User: The target is a type II toxin-antitoxin system RelE/ParE family toxin from Actinomycetota.

Target sequence: MNPTDVELHDEIEAWLSRLGQRDWDRVAVIIDRLATSGAAVRMPLSRSLGDGLFELRFTLRQTARRITYRFTKDGRIVLLTTFRKQRGNERHEVARAKRVAAQCAIEYP

Starting nanobody, numbered sequentially along the chain: QVQLQESGGGLVQPGGSLRLSCAASGFNFKIYAMSWVRQAPGEGREWVSSIGAFGGTTYYADSVKGRFTIARDNVKNTLYLLMDSLKSDDTAVYYCAKDRGFYASGGNFDYWGQGTQVTVSS

Backbone model:
């Protein structure tokens, strides 16, 4: 099965570029699992946030990490934002991800 | 700024071999799919081969399968195309192209090199 194309919004590109090799290797495995599973990805790896927005859920350096993403009309995946899951920050980060997703959808329906 | 510089082209006889290189700079090379695309005189661009991020899955046009090998070196930020059993139909300018994504998307490229000429003639 061919993996789904995965594109990187500016925030994700910048974040990936700052990772050390070990963190990079871990994140690459997670993105690969998303690309291979496409729309079939489910809990616990992925969760819907509504409005066509999804989040990848994984641990990096023993800290819960999230990467938000959406699908384009032609079936590509765009990784949008990332954040560390902390007590009380999810609501703010989801709202931010929805704003980024809306802008992304204007540029890349 | 993103820069892609191809090299290794030249004149070769049918049945010969060449290795093309593409030096990349100005972006995080290892996280993007990379491709080779060629253009023969008077023709449109033809996709040749792609390689996913991290030295991942490779893809080839039917016209080059079994003869060409794509590879990448993420330490040197260099993309390669090893061409064996060259035919006159392979004569073209070969371009290195950066994909917008992690995996090859079939032509969604945002940056291109200047190209290197490959000429196969007796």
């Amino acid at each position: 099965m061919n993996p789904t194309d995965v594109e990187l919004h500016d925030e994700i590109e910048a974040w990936l570029s700052r990772l050390g090799q070990r963190d990079w290797d871990r994140v690459a495995v997670i993105i690969d699992r998303l690309a291979t599973s496409g729309a079939a990805v489910r809990m616990p790896l992925s969760r819907s946030l509504g409005d066509g927005l999804f989040e990848l859920r994984f641990t990096l350096r023993q800290t819960a990490r999230r990467i938000t993403y959406r699908f384009t009309k032609d079936g590509r995946i765009v990784l949008l934002t990332t954040f560390r899951k902390q007590r009380g920050n999810e609501r703010h980060e989801v709202a931010r991800a929805k704003r980024v997703a809306a802008q992304c959808a204007i540029e890349y329906p | 700024q993103v820069q892609l510089q191809e090299s290794g082209g030249g004149l070769v006889q049918p049945g010969g071999s060449l290795r093309l290189s593409c030096a990349a700079s100005g972006f995080n090379f290892k996280i993007y799919a990379m491709s080779w695309v060629r253009q023969a005189p008077g023709e449109g661009r033809e996709w040749v081969s792609s390689i996913g991020a991290f030295g991942g899955t490779t893809y080839y046009a039917d016209s080059v399968k079994g003869r060409f090998t794509i590879a990448r070196d993420n330490v040197k930020n260099t993309l390669y195309l090893l061409m064996d059993s060259l035919k006159s139909d392979d004569t073209a300018v070969y371009y290195c192209a950066k994909d917008r994504g992690f995996y090859a998307s079939g032509g969604n490229f945002d940056y291109w090199g200047q190209g290197t000429q490959v000429t196969v003639s007796s």

None of these binders has been made or assayed, so all structures and outcomes are predictions.

Would Y32W, in the binder's CDR1, count as an affinity-maturing edit?

Model: No, predicted affinity stays flat. Tryptophan offers a larger aromatic surface than tyrosine, but the nanobody has no reliable placement on the target with either, so there are no contacts to compare. The starting design remains the parent, the best design so far and the one each edit is made on.

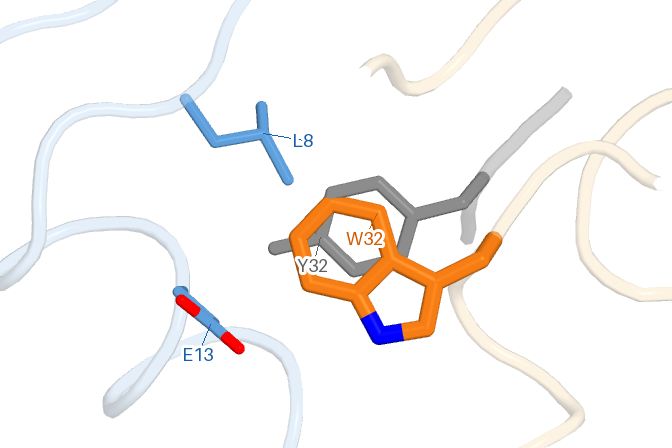
Y32W with target L8 and E13, showing the old side chain in gray, the new one in orange and target residues in blue. These views use one predicted model apiece and draw its polar contacts as dashes; some don't hold up in repeat predictions, and the text doesn't count them.

User: Say we engineer Y59D into CDR2. Gain, loss, or no real change in binding?

Model: No real change is predicted. Trading an aromatic ring for a short, negatively charged side chain leaves the binding mode unresolved, and the parent stays as it is.

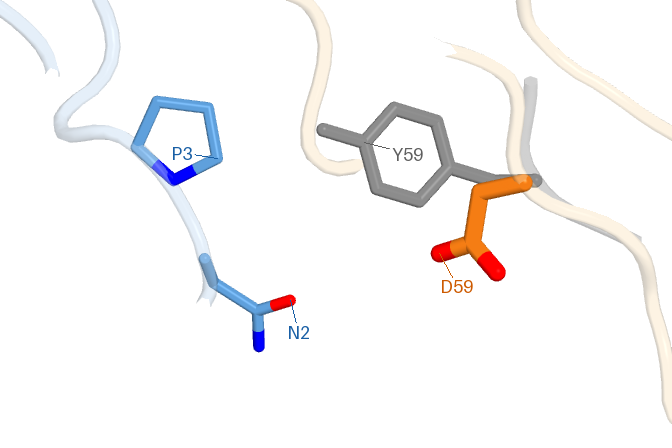
Y59D with target N2 and P3.

User: Should I expect R100V in CDR3 to leave binding as it is, or change it?

Model: Expect it to stay about the same. Valine replaces a long, positively charged side chain with a small, branched hydrophobic one. This candidate still has no dependable position on the target, and the edit is dropped.

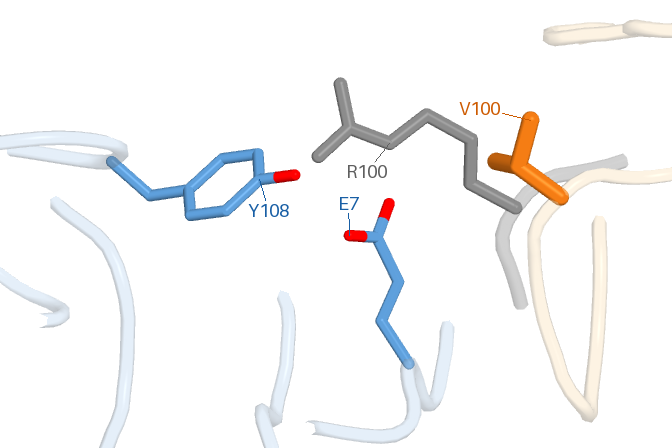
R100V with target E7 and Y108.

User: Is Y32L in CDR1, together with F102I in CDR3, harmful or helpful to the complex?

Model: Neither; the pair is computed to be roughly neutral. Both edits turn aromatic side chains into aliphatic ones, and the docking remains uncertain, so neither is kept. A tie between poorly placed designs says little about what these positions need in a formed interface.

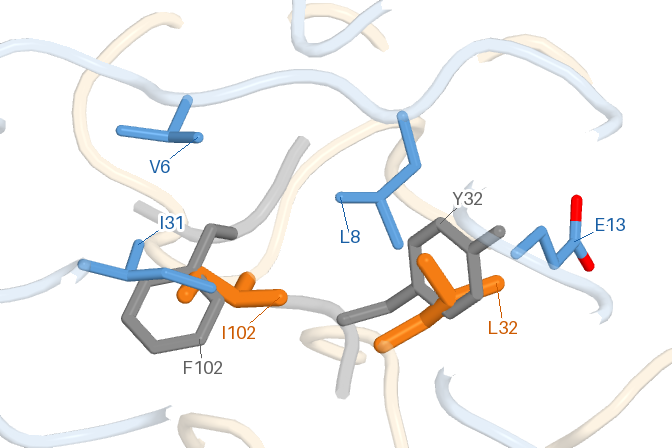
Y32L and F102I with target V6, L8, E13 and I31.

User: Would S105N in CDR3 mature affinity?

Model: Yes, predicted affinity improves. With serine the binder has no well-defined pose; with asparagine it takes one, and N105 rests against target D5. Asparagine reaches a little farther and its amide can both donate and accept hydrogen bonds, which may suit this polar spot. This candidate becomes the parent.

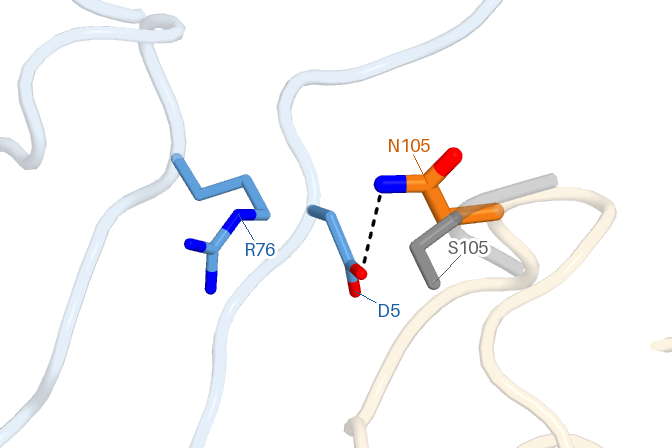
S105N with target D5 and R76.

User: Say we put Y59H into CDR2 of this parent. Gain, loss, or no real change?

Model: A predicted loss. Binder Y59 lies against target P3, while histidine makes no lasting contact. Elsewhere, binder K30 and I31 lose target W24 and binder F54 loses target A28, although binder A53 picks up W24. The tyrosine ring on proline may help set the angle of the whole nanobody. The parent keeps Y59.

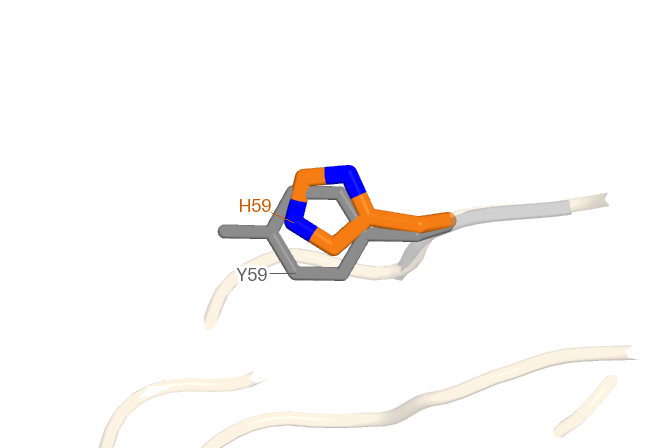
Y59H, with the old binder laid onto the new pose.

User: Should I expect N105K with G107L, both in CDR3, to leave binding intact or change it?

Model: Expect a change for the worse. In the parent, N105 touches target D5 and G107 has no consistent partner; after the edits, the binder cannot be placed reliably. A lysine near an aspartate looks attractive, but its length may fit poorly, or leucine may restrict a loop that needs glycine. The two effects cannot be separated, and both edits are dropped.

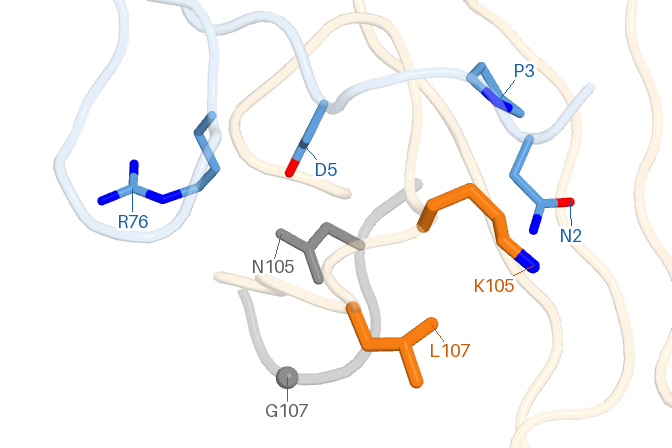
N105K and G107L with target N2, P3, D5 and R76.

User: Is K30L in CDR1 harmful or helpful?

Model: Harmful, according to the prediction. Binder K30 lies against target W24, and with leucine the pose becomes uncertain. Leucine might seem a natural partner for tryptophan, but the site appears to prefer a longer, flexible chain with a charged tip. The parent is unchanged.

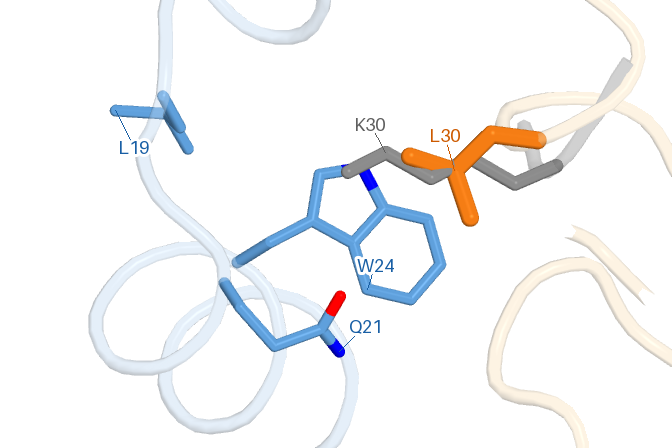
K30L with target L19, Q21 and W24.

User: Would I31W in CDR1 plus Y59G in CDR2 be affinity-maturing?

Model: No, the pair erodes predicted affinity severely. Binder I31 nestles among target L8, E13, L16 and W24, and binder Y59 meets target P3. The candidate has no trustworthy pose. Tryptophan may overfill the isoleucine's site while glycine removes the ring that meets P3, but neither can be blamed alone. Both are discarded.

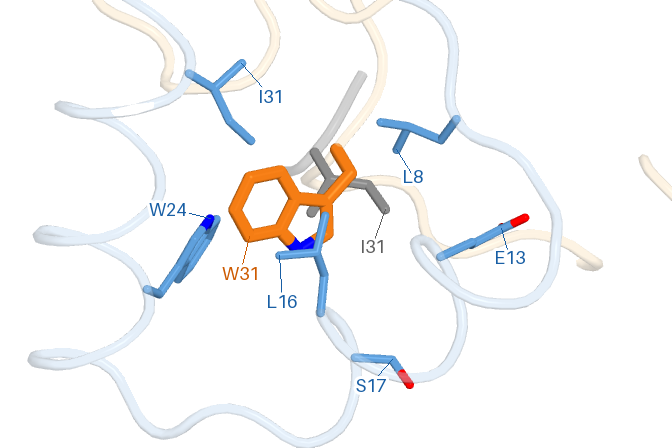
I31W with target L8, E13, L16, S17, W24 and I31.

User: Say we engineer N105Q into CDR3. Gain, loss, or no real change?

Model: A loss in modelled binding. The parent's N105 sits against target D5, whereas the glutamine candidate has no settled position. Glutamine carries the same amide one methylene farther out, which suggests that reach matters here as well as chemistry. N105 stays.

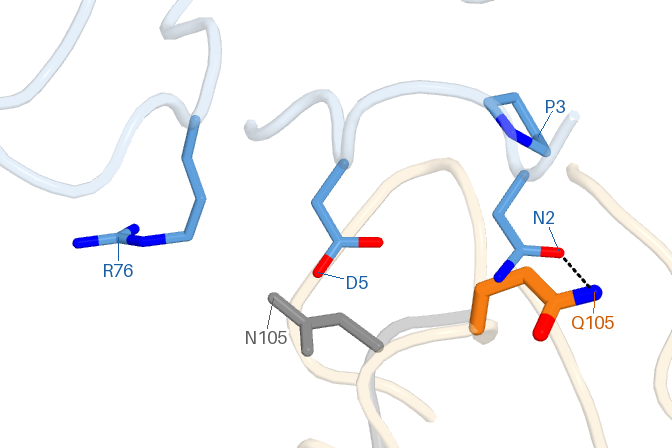
N105Q with target N2, P3, D5 and R76.

User: Should F102P in CDR3 leave binding intact, or change it?

Model: It is predicted to change it for the worse. Binder F102 presses against target V6, A28 and I31, and its backbone hydrogen-bonds to the backbone of V6. With proline, no clear binding mode remains. Proline lacks both the aromatic ring and a backbone NH, so it could disrupt the packing as well as the pairing with the target strand. The parent keeps F102.

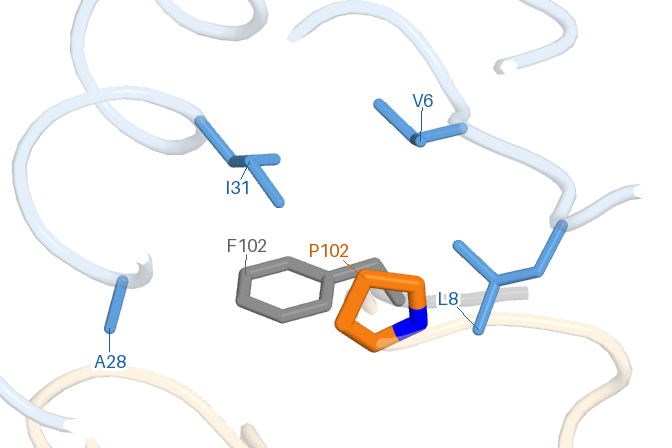
F102P with target V6, L8, A28 and I31.

User: Is Y32G in CDR1 harmful or helpful to the complex?

Model: Harmful, as modelled. In this parent, Y32 lies against target L8 and E13 and hydrogen-bonds to E13. Glycine has neither the ring nor the hydroxyl, and the docking becomes unreliable. The earlier edits here probably look neutral because the starting design has no defined interface to lose. Y32 is retained.

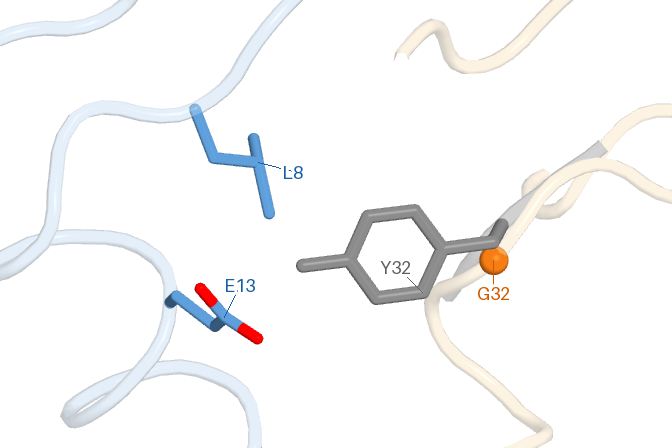
Y32G with target L8 and E13.

User: Would I31W, this time with G101R in CDR3, count as affinity maturation?

Model: No, computed affinity falls sharply. In the parent, I31 fits against target L8, E13, L16 and W24, while G101 only grazes target D5, V6 and E7. With both enlarged, the binder has no credible placement, perhaps through crowding. Both candidates containing I31W fare very badly, which casts suspicion on it, though it never appears alone. Neither edit is kept.

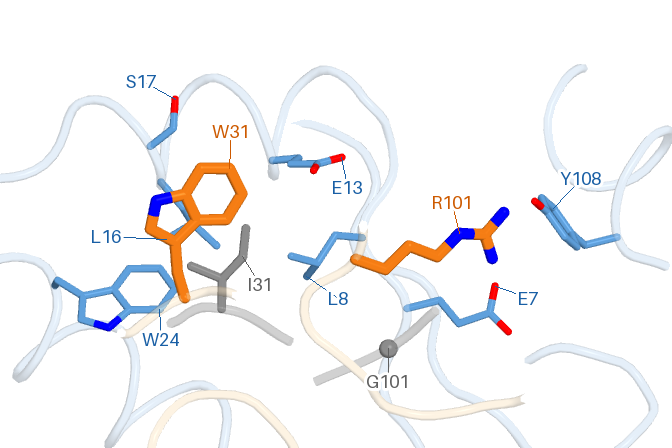
I31W and G101R with target E7, L8, E13, L16, S17, W24 and Y108.

User: Say we introduce Y59R in CDR2. Gain, loss, or no real change?

Model: A loss is predicted. Arginine gives up tyrosine's contact with target P3 and finds no stable replacement. Binder K30 also loses target W24, and binder F54 loses target A28 and V29. As with histidine, the effects spread beyond the edited site, consistent with Y59 helping to orient the binder. The parent stands.

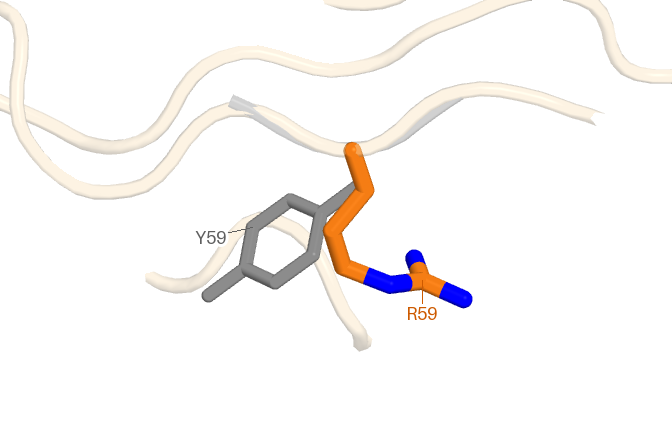
Y59R, with the old binder superposed on the new pose.

User: Should I expect N28P and K30R, both in CDR1, to leave binding intact or change it?

Model: Expect a change for the better. Binder N28 touches and hydrogen-bonds to target S17; proline gives up that bond but rests against both E13 and S17 on the target helix. Binder R30 keeps lysine's contact with target W24 and adds hydrogen bonds to target Q21 and the backbone of L16 and L19.

Proline may stiffen the loop, and arginine's guanidinium group is well suited to bridging several acceptors. The credit belongs to the pair, and this candidate becomes the parent, carrying S105N along with it.

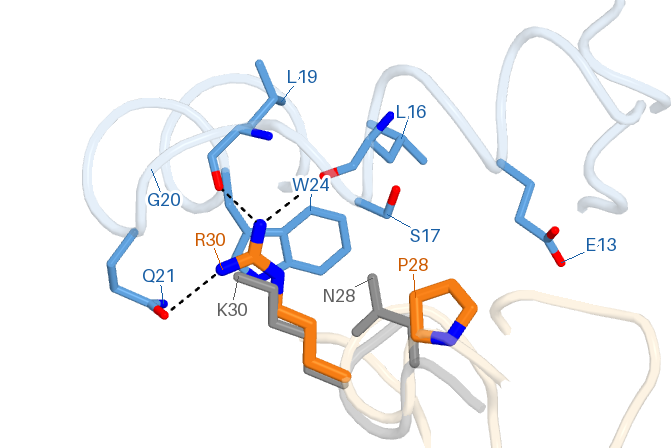
N28P and K30R with target E13, L16, S17, L19, G20, Q21 and W24.

User: Is G101H in CDR3 harmful or helpful?

Model: Harmful in the prediction. Where glycine only brushes target D5, V6 and E7, histidine lies against them and hydrogen-bonds to E7. Meanwhile, binder F54 trades target V29 for W24, and binder Y103 loses target P3. The contacts do not clearly explain the result, though the added bulk may shift neighbouring residues at a cost greater than the local gain. G101 stays.

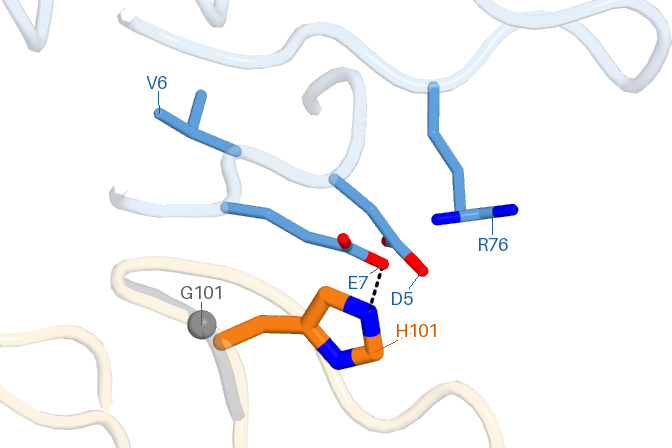
G101H with target D5, V6, E7 and R76.

User: Would R30S in CDR1 be an affinity-maturing edit?

Model: No, it erodes predicted affinity by a large margin. Serine is probably too short to reproduce arginine's hydrogen bonds to target Q21 and the backbone of L16 and L19, or its packing against target W24. The binder no longer has a dependable pose. So large an effect from a single edit suggests that R30 is an anchor, and the parent keeps it.

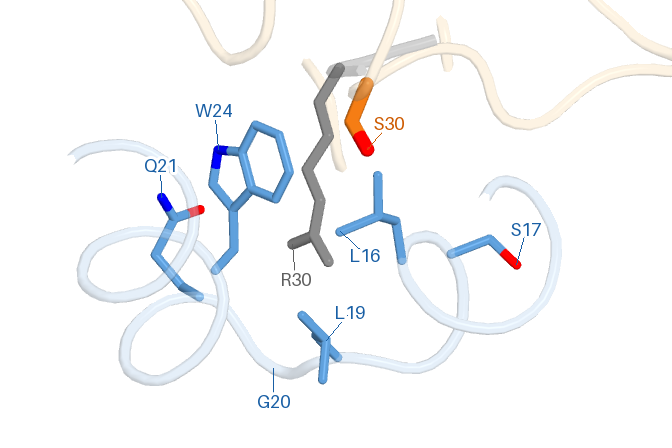
R30S with target L16, S17, L19, G20, Q21 and W24.

User: Say we engineer N105L into CDR3. Gain, loss, or no real change?

Model: A computed loss. In the current parent, N105 hydrogen-bonds to the backbone of target P3. Leucine still touches P3, but its side chain cannot make that bond, and binder Y103 loses contact with target V6. Since leucine is close to asparagine in size, the polar amide seems to be what matters. The edit is dropped.

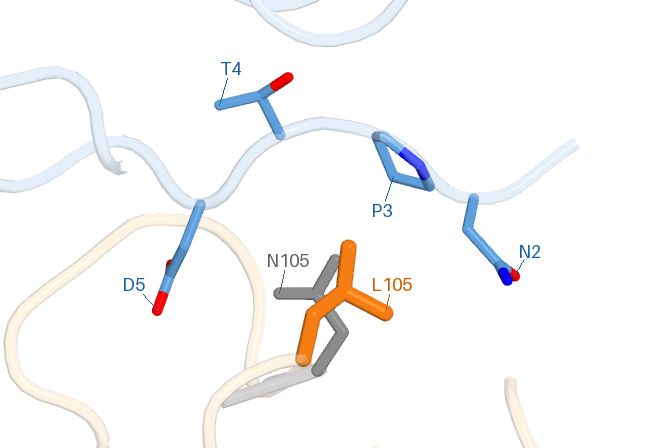
N105L with target N2, P3, T4 and D5.

User: Should I expect Y103N in CDR3 to leave binding intact, or change it?

Model: Expect a large change for the better. Binder Y103 contacts target P3, V6, D32 and A35 and hydrogen-bonds to D32. Asparagine instead hydrogen-bonds to the backbone of target T4 and V6 and sits against D5.

Its neighbours adjust too: binder F102 gains contact with target D32, binder N105 gains a hydrogen bond to target D5, and binder D99 is no longer close to the like charge of D5. The smaller side chain plausibly lets CDR3 fit more closely along the target backbone, with less repulsion. This candidate becomes the parent.

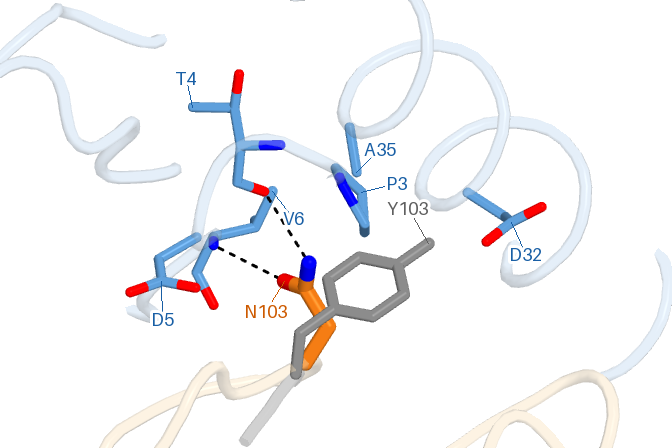
Y103N with target P3, T4, D5, V6, D32 and A35.

User: Which design is best overall?

Model: The one carrying N28P, K30R, Y103N and S105N. It is predicted to bind far better than the starting design, and its interface is modelled with confidence.

Final sequence: QVQLQESGGGLVQPGGSLRLSCAASGFPFRIYAMSWVRQAPGEGREWVSSIGAFGGTTYYADSVKGRFTIARDNVKNTLYLLMDSLKSDDTAVYYCAKDRGFNANGGNFDYWGQGTQVTVSS

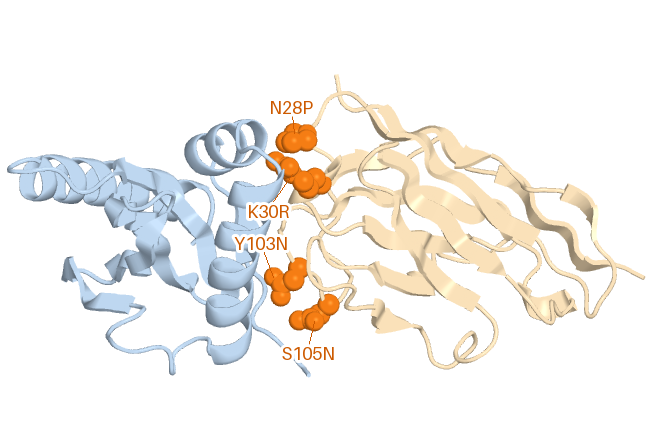
The whole final complex, with the target in pale blue, the binder in pale orange and the side chains that differ from the start as orange spheres.

User: What does this target want from a binder?

Model: In CDR1, the predictions favor arginine at position 30, long enough to lie against target W24 while hydrogen-bonding to Q21 and the backbone of L16 and L19. Beside it, they favor a medium-sized hydrophobic isoleucine at 31, among target L8, E13, L16 and W24, and a tyrosine at 32 that can both pack and hydrogen-bond at target E13. Proline at 28 fits against the target helix, although its own contribution is not isolated.

In CDR3, they favor phenylalanine at 102, which pairs with the backbone of target V6 and contacts target W24, A28, I31 and D32. Binder positions 103 and 105 do best with short amides that hydrogen-bond along the target from P3 to V6. In CDR2, F54 adds aromatic packing against target A28, V29 and D32. Binder Y59 is not among the final design's main contacts, but it is worth keeping, since replacing it in a well-placed parent weakens predicted binding.

The predictions argue against leucine or serine at binder position 30, glycine at 32, proline at 102, and a longer or nonpolar side chain at 105. They also disfavor added bulk at 101 and probably at 31. A bigger side chain that touches more of this target need not help: along its P3 to V6 stretch, the predictions favor compact polar groups that reach the backbone.